# Mutating a minibinder against a Rhodobacterales DUF1513 domain-containing protein

Target sequence: MTSRRAFLAGLMAVAAPKPSWADAGSPRWLACAREADGAYALFGLAADGADTFRLPLPARGHAGAAHPTRPEAVAFARRPGAFALVLDCATGALIRDLTPPEGMQFNGHGAFTAEGDILYPVEQRATDSRGFLGIWDTAYRRIGQIETGG

Starting binder sequence: MSEKDKKALKKSIKKLMKENDDVDYDFIFGVEKIKQYKAKLYKDPEKGTATLVVEPVDGSEEPEYIDL

Predicted complex (target, then binder):
């Protein structure tokens, strides 16, 4: 009988699967568009065009960053401080509306680490636009910062 | 990207361009398996033409061009 330790070590080496972008409908594209009424939305685009979703945006979007293994993305606003939204890219559902600390603003870009354990949004201090990278954990909580310019 | 995936992206972006006032020129990005892509949409309103320029976010491949 294989020991429980050897079984668990084997399971850990394979890593328990989580839904991937392939499992959620790869390729998955996101595109921001201005609708006829002047409102902005983020559209999800499926490989065959069938599973399009629409997520209303409060302002013009600028860029996205995708989690490397979870089918989640952050959509960043073009205007500093306007929004950063985390969405489920399979359904278009809003997962989280990110809020930086008082006095800080998102500045249109970000990236996840290759491991997916940290999100690094580009941030700026609202008063003088001094640059930072936020450090946000896998639950999308801000846990620190790195000054990048100044 | 495969030719199938480029054709599907072309179809989807053309549909969005038809159905919306404006598709944002630089907020188009995609995920294929574990690779992330970005695309820029260059429009020529005088000629009525548009081109997508698609490349991996990590710079691992040369850009590909999709005429719409």
């Amino acid at each position: 009988m294989t020991s429980r330790r050897a079984f668990l070590a084997g399971l850990m080496a394979v890593a328990a699967p989580k839904p991937s972008w392939a499992d959620a409908g790869s390729p998955r594209w996101l595109a921001c568009a201005r609708e006829a009424d002047g409102a902005y939305a983020l559209f999800g685009l499926a490989a065959d065009g069938a599973d399009t979703f629409r997520l209303p945006l409060p302002a013009r979007g600028h860029a996205g960053a995708a989690h490397p293994t979870r089918p989640e993305a952050v959509a960043f606003a073009r205007r500093p401080g306007a929004f950063a939204l985390v969405l489920d890219c399979a359904t278009g559902a809003l997962i989280r509306d990110l809020t930086p600390p008082e006095g800080m603003q998102f500045n249109g870009h970000g990236a996840f680490t290759a491991e997916g354990d940290i999100l690094y949004p580009v941030e700026q201090r609202a008063t003088d636009s001094r640059g930072f990278l936020g450090i946000w954990d896998t639950a999308y909580r801000r846990i620190g910062q790195i000054e990048t310019g100044g | 990207m495969s030719e199938k995936d480029k054709k599907a992206l072309k179809k989807s972006i053309k549909k969005l361009m038809k159905e919306n006032d404006d598709v944002d020129y630089d907020f188009i990005f995609g995920v294929e398996k574990i690779k992330q892509y970005k695309a820029k949409l260059y429009k020529d309103p005088e000629k009525g033409t548009a081109t997508l320029v698609v490349e991996p976010v990590d710079g691992s491949e040369e850009p590909e061009y999709i005429d719409l």

All structures and binding effects described here, however plausible, are computed predictions rather than measurements.

## L9->E/N20->P/F27->L

This variant is predicted to reduce affinity sharply. In the starting design, our first baseline, binder L9 rests against target W29, N20 against target A33 and F43, and F27 among target C32, L42, G61 through G64, and A75. The variant cannot be placed reliably. Added charge, a stiffened loop or the lost ring could each be responsible.

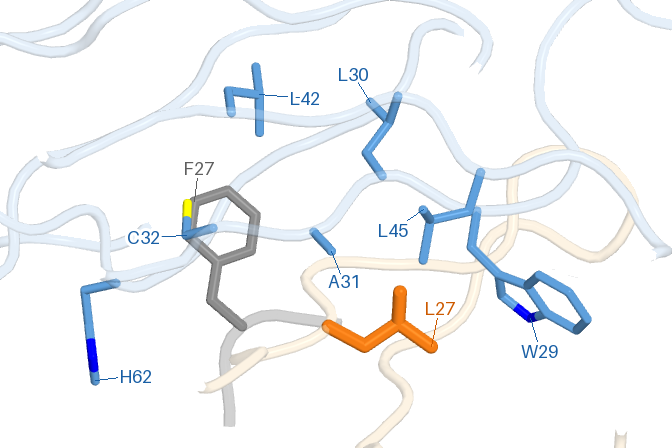
F27->L near target C32, L42 and H62, with the old side chain gray, the new one orange and target residues blue. Each close-up shows one of several predicted models, with close polar atoms joined by dashes; the description keeps to bonds found in a majority of the models.

## D22->R/D24->W

My guess from the modelling is that D22->R/D24->W weakens binding. Binder D22 hydrogen-bonds to target R34 backbone to backbone, while D24 forms salt bridges with target R60 and R78. No dependable complex emerges. An arginine facing arginines may be repelled, or the tryptophan may be too bulky.

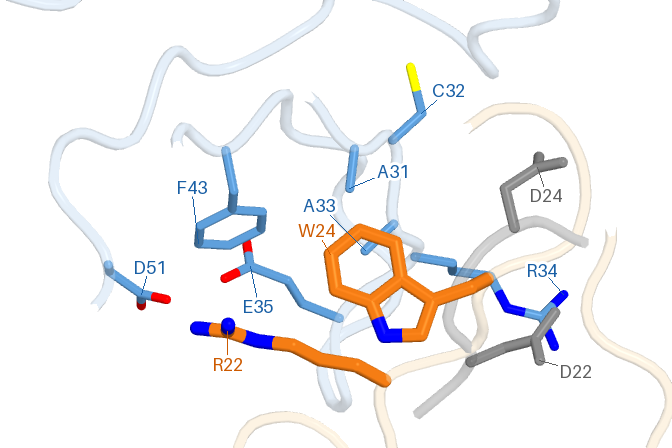
D22->R and D24->W near target C32, A33 and R34.

## L16->R/D21->Y/Y25->L

Engineered into the baseline, these mutations greatly loosen predicted binding. Binder L16 lies against target F43 and L45, D21 pairs with the charge of target R34, and Y25 grazes target R60 and R78. The new arrangement is uncertain, but charging a greasy contact and removing a salt bridge are both plausible costs.

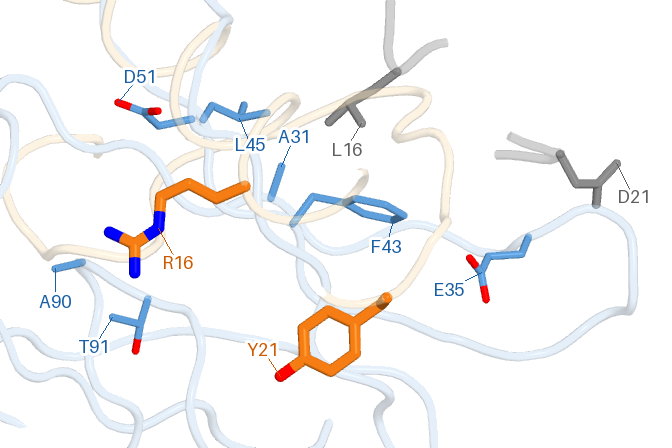
L16->R and D21->Y overlaid on the baseline complex, near target E35, F43 and L45.

## A39->S

A39->S is predicted to reduce affinity. Binder A39 only brushes target W29, and the variant has no reliable placement. So faint a contact does not explain the loss.

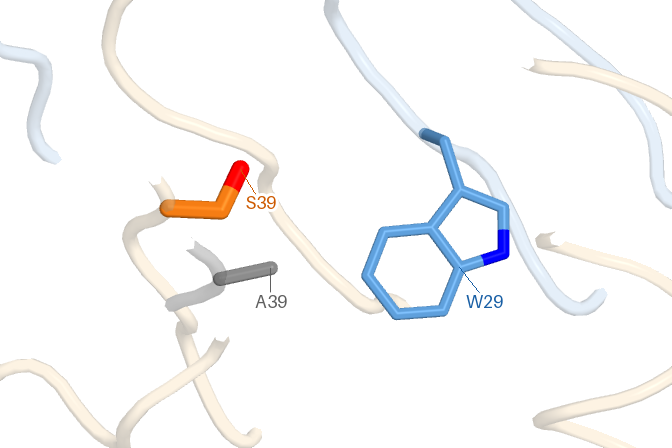
A39->S beside target W29.

## F27->A

I expect F27->A to weaken binding. Alanine removes the binder ring nestled among target C32, L42 and H62, and the complex becomes uncertain. This lone mutation suggests that filling the site matters.

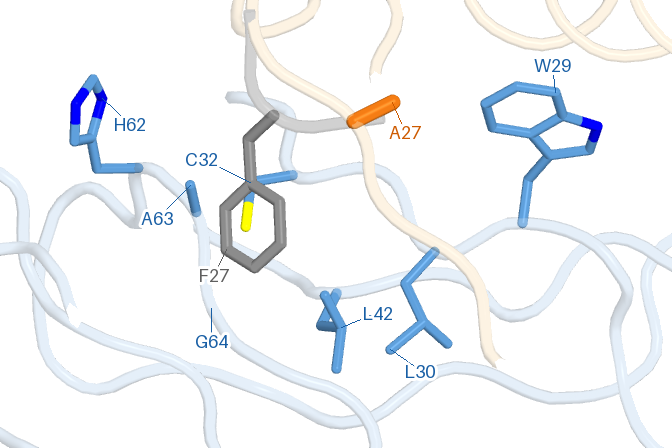
F27->A near target C32, L42 and H62.

## M1->K

Introduced into the baseline, M1->K loosens modelled binding. Binder M1 leans on target W29, whereas the lysine variant finds no convincing fit. A charged tip may suit that ring less well than methionine's nonpolar chain.

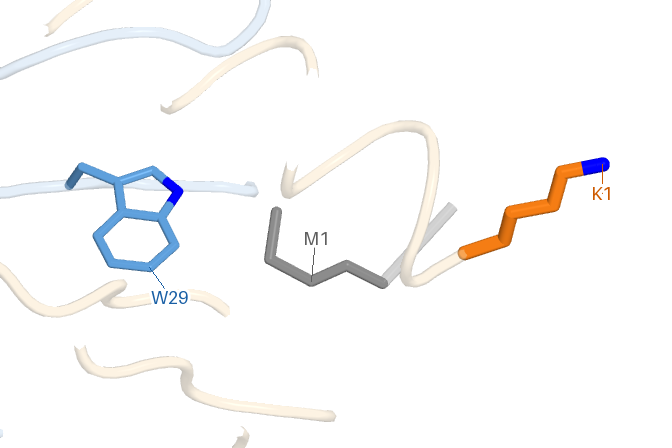
M1->K overlaid on the baseline complex, beside target W29.

## F29->P

F29->P is an affinity-reducing change in the prediction. Binder F29 covers target G64 through A66 and hydrogen-bonds to the backbone of target L30. Proline, which has no amide hydrogen, loses that bond and sits against target W21 and R28 through L30. Binder F27 also loses its backbone bond to target C32, so disrupted strand pairing probably outweighs the contacts gained elsewhere.

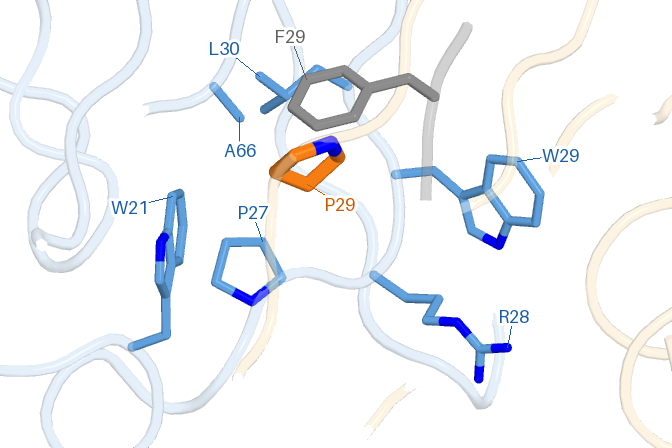
F29->P near target W21, W29 and L30, with the old binder overlaid on the new complex.

## L9->W

The modelling leads me to guess that L9->W weakens binding severely. Binder L9 sits in the first helix against target W29, and with tryptophan there no trustworthy complex forms. The larger ring probably lacks room.

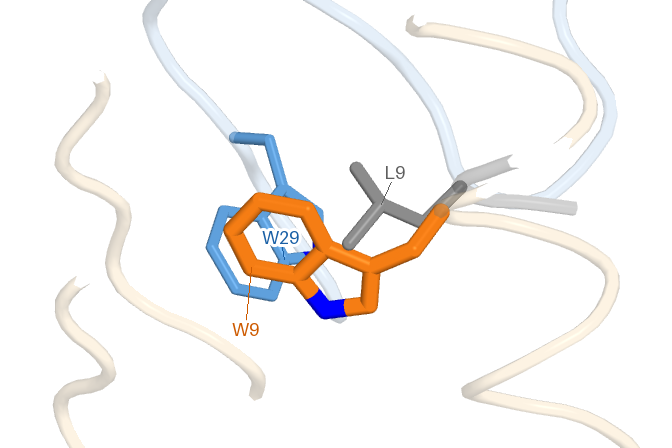
L9->W overlaid on the baseline complex, beside target W29.

## I13->D/V23->T/F27->Y

Built into the baseline, this trio loosens predicted binding considerably. Binder I13 skims target A31 and L45, V23 skims target C32 and A33, and F27 is closely surrounded. The variant's position is unresolved. Each mutation adds polarity, which may be costly wherever water is excluded.

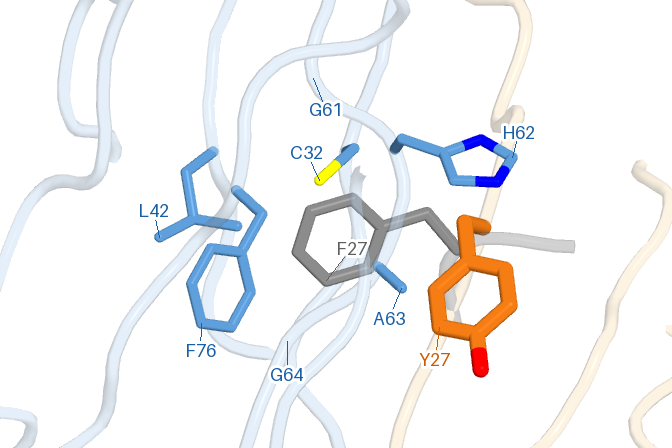
F27->Y near target C32, L42 and H62.

## L9->I/I28->M/A39->L

This variant lowers computed affinity. All the original binder residues touch target W29, though A39 does so only lightly. The replacements remain hydrophobic yet give no reliable complex, suggesting that shape matters here as well as greasiness.

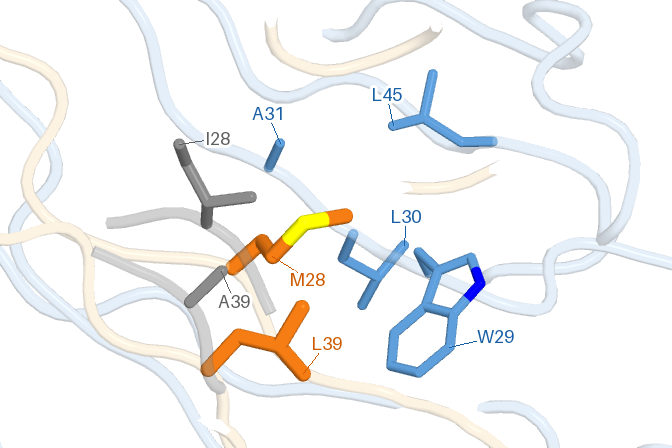
I28->M and A39->L near target W29, A31 and L45.

## I13->Q/F27->Y/F29->E

My expectation is that these mutations weaken binding greatly. Binder F27 and F29 cover the target surface around G64, and I13 lightly meets target L45. The new contacts cannot be established. Burying a hydroxyl, an amide or a charge could each be unfavorable.

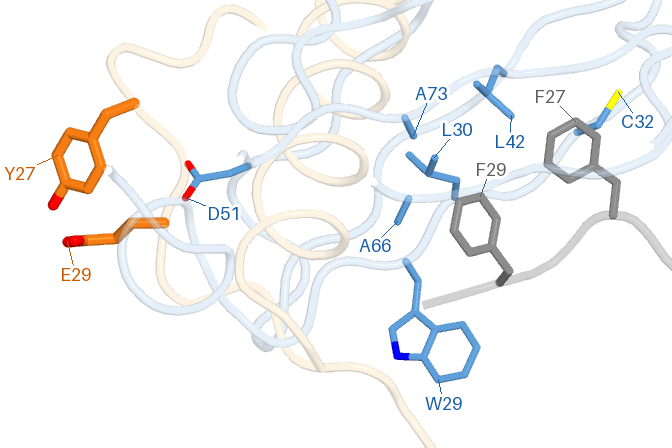
F27->Y and F29->E overlaid on the baseline complex, near target C32, L42 and A66.

## M1->F

Engineered into the baseline, M1->F roughly preserves predicted binding. The binder's new phenylalanine rests on target W29 as methionine does. Together with the lysine result, this suggests that the position favors a nonpolar group but tolerates different shapes.

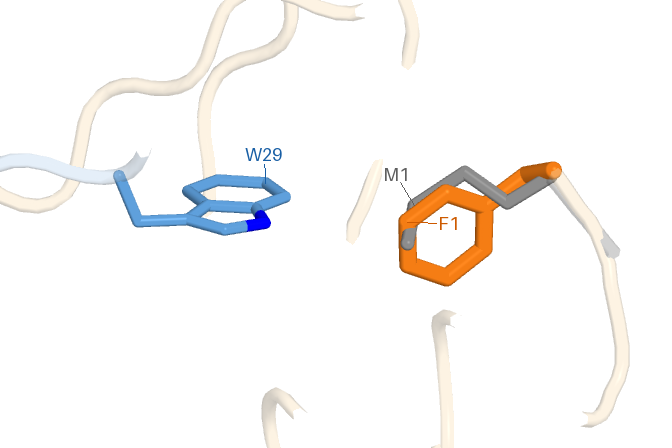
M1->F beside target W29.

## D26->N

D26->N is predicted to enhance affinity and becomes the baseline. Binder D26 forms a salt bridge with target R78, whereas asparagine hydrogen-bonds to both the backbone and side chain of target H62. Binder D24 also loses its bridge to R78. Asparagine can donate hydrogen bonds as well as accept them, which may be worth more here than the charge pairs.

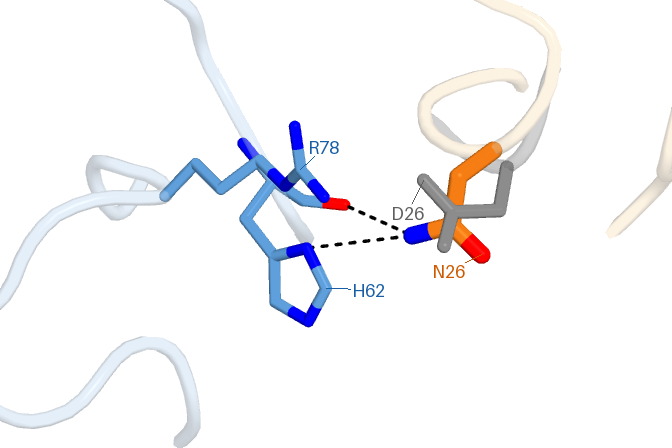
D26->N with target H62 and R78.

## A8->S/I34->G

From the modelling, I guess that A8->S/I34->G strengthens binding substantially, and both mutations carry forward. Binder S8 keeps alanine's contact with target A47 and adds a hydrogen bond to its backbone. Binder I34 only grazes target P68, and glycine makes no persistent contact. Meanwhile, binder F29 shifts from target A65 toward L30 and A73, and N26 loses its bond to the target H62 side chain. The hydroxyl or a more flexible loop could explain the gain.

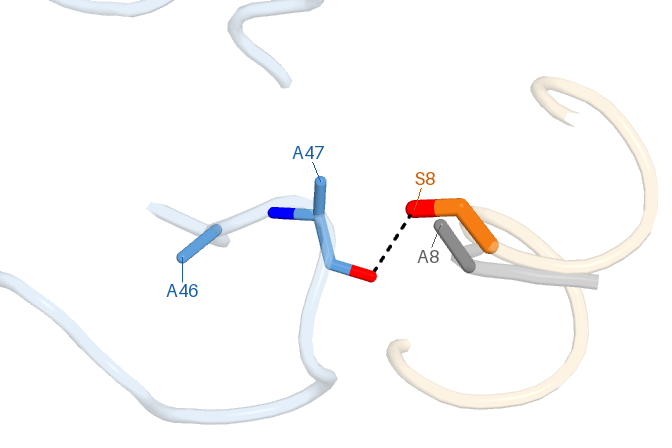
A8->S beside target A46 and A47.

## L16->I/E32->K

Added to the new baseline, L16->I/E32->K loosens predicted binding. Binder L16 reaches target A33, F43 and L45, but isoleucine retains only L45. Binder K32 touches target P27 just as glutamate does, while N26 loses its bond to the target H62 backbone. Poorer helix packing is a likely cause, though the charge reversal may contribute.

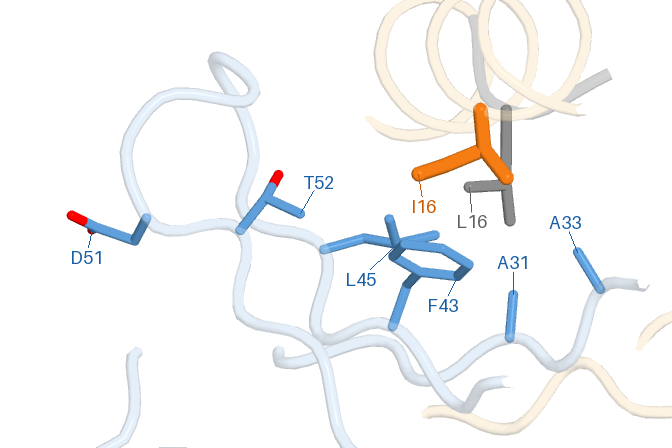
L16->I near target A33, F43 and L45.

## L9->V/F27->K

This variant is predicted to reduce affinity markedly. Binder V9 still meets target W29. Binder K27 keeps the backbone bond to target C32 but packs only against target H62, and binder D24 loses its hold on C32. Lysine seems a poor substitute for the ring, although the smaller valine may also cost something.

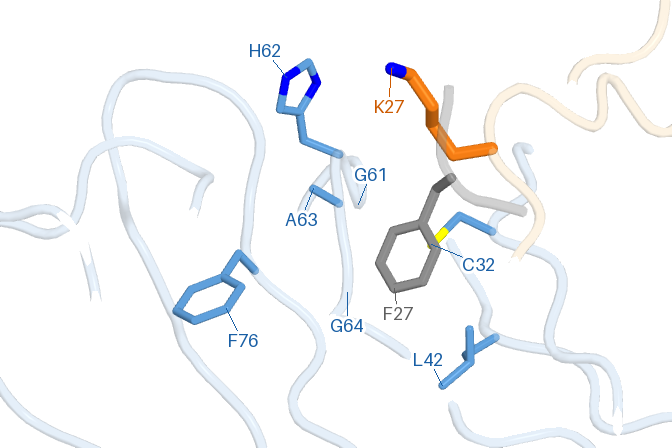
F27->K near target C32, L42 and H62.

## K11->R/D21->E/F27->A

I expect this combination to weaken binding greatly. Binder R11 loses lysine's faint contact with target D48. Binder E21 gives up aspartate's salt bridge and backbone bond to target R34 and merely brushes target A36, so keeping the charge does not guarantee the interaction. Binder A27 touches only target C32, again leaving the ring's site largely empty.

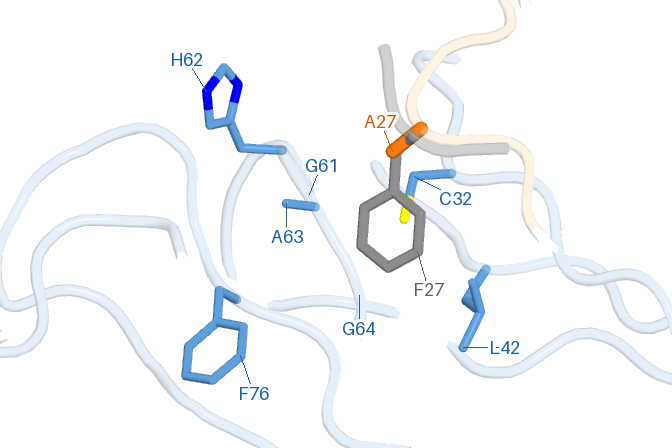
F27->A near target C32, L42 and G64.

## D24->A/F29->I/Q36->I

Engineered into the baseline, these mutations tighten predicted binding, and all are kept. Binder A24 retains the backbone bond to target C32, while binder D22 takes over the salt bridge to target R60. Binder I29 still pairs with the target L30 backbone and touches G64, now reaching W21 too. Binder I36 stays against target A66 without glutamine's hydrogen bond.

Elsewhere, binder D5 gains a salt bridge to target R28, and N26 loses its bond to the target H62 backbone. Isoleucine favors strands and may suit both of its new positions, but no mutation can be credited alone.

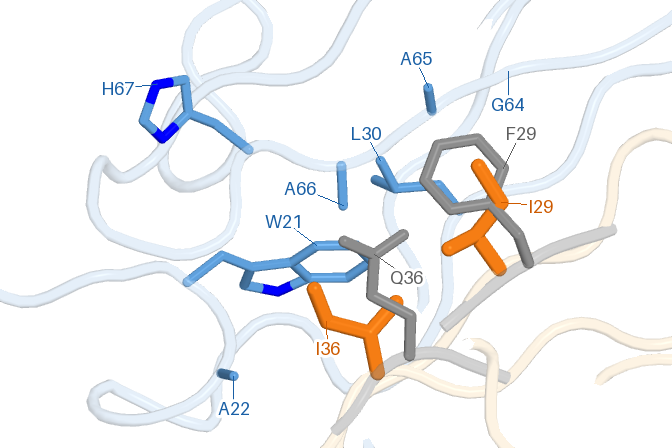
F29->I and Q36->I near target W21, G64 and A66.

## I29->P/V31->Y

I29->P/V31->Y causes a large drop in computed affinity. Binder P29 loses the backbone bond to target L30 and instead bonds to target R28 and touches W29. Binder Y31 bonds to the target G25 backbone but loses valine's bonds to R28 and its contact with W21. As with the earlier proline, binder F27 loses its backbone bond to target C32, again pointing to disturbed strand pairing.

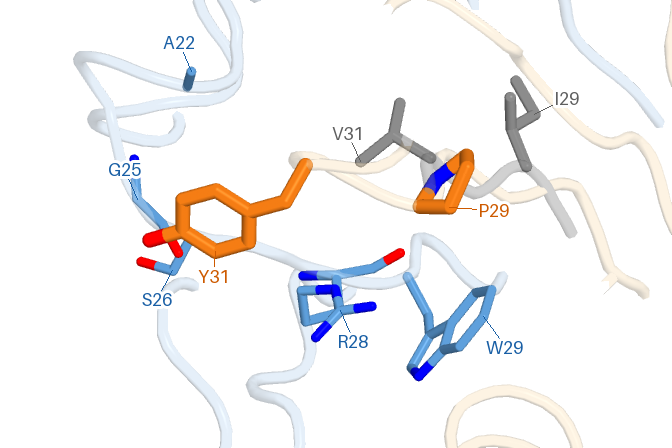
I29->P and V31->Y near target G25, R28 and W29, with the old binder overlaid on the new complex.

## The final design

The best design carries A8->S/D24->A/D26->N/F29->I/I34->G/Q36->I. It is predicted to bind far better than the start, with a confidently modelled interface.

Final binder sequence: MSEKDKKSLKKSIKKLMKENDDVAYNFIIGVEKGKIYKAKLYKDPEKGTATLVVEPVDGSEEPEYIDL

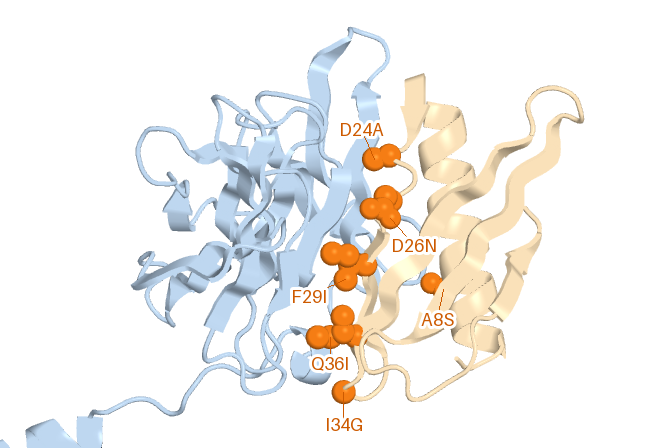
The whole final complex, with the target pale blue, the binder pale orange and side chains that differ from the start as orange spheres.

## What the predictions favor for this target

The predictions favor a binder that pairs with the target's backbone: binder D21 and D22 with target R34, A24 and F27 with C32, I29 with L30, and V31 with R28. At binder position 27, they favor phenylalanine against target C32, L42 and H62 through G64. Every variant replacing it fares worse, though only alanine is tested alone.

On the binder helix, they favor leucines at 9, against target W29, and 16, against target F43 and L45, preceded by methionine or phenylalanine at 1. Asparagine is preferred to aspartate at binder 26, beside target H62. Binder aspartates 5, 21 and 22 complement target R28, R34 and R60, respectively. Serine at binder 8 with glycine at 34 is favored as a pair, and alanine at 24 with isoleucines at 29 and 36 as a group.

The binder changes to avoid, on these predictions, are proline at 29, a smaller or more polar residue at 27, tryptophan at 9, lysine at 1 and serine at 39.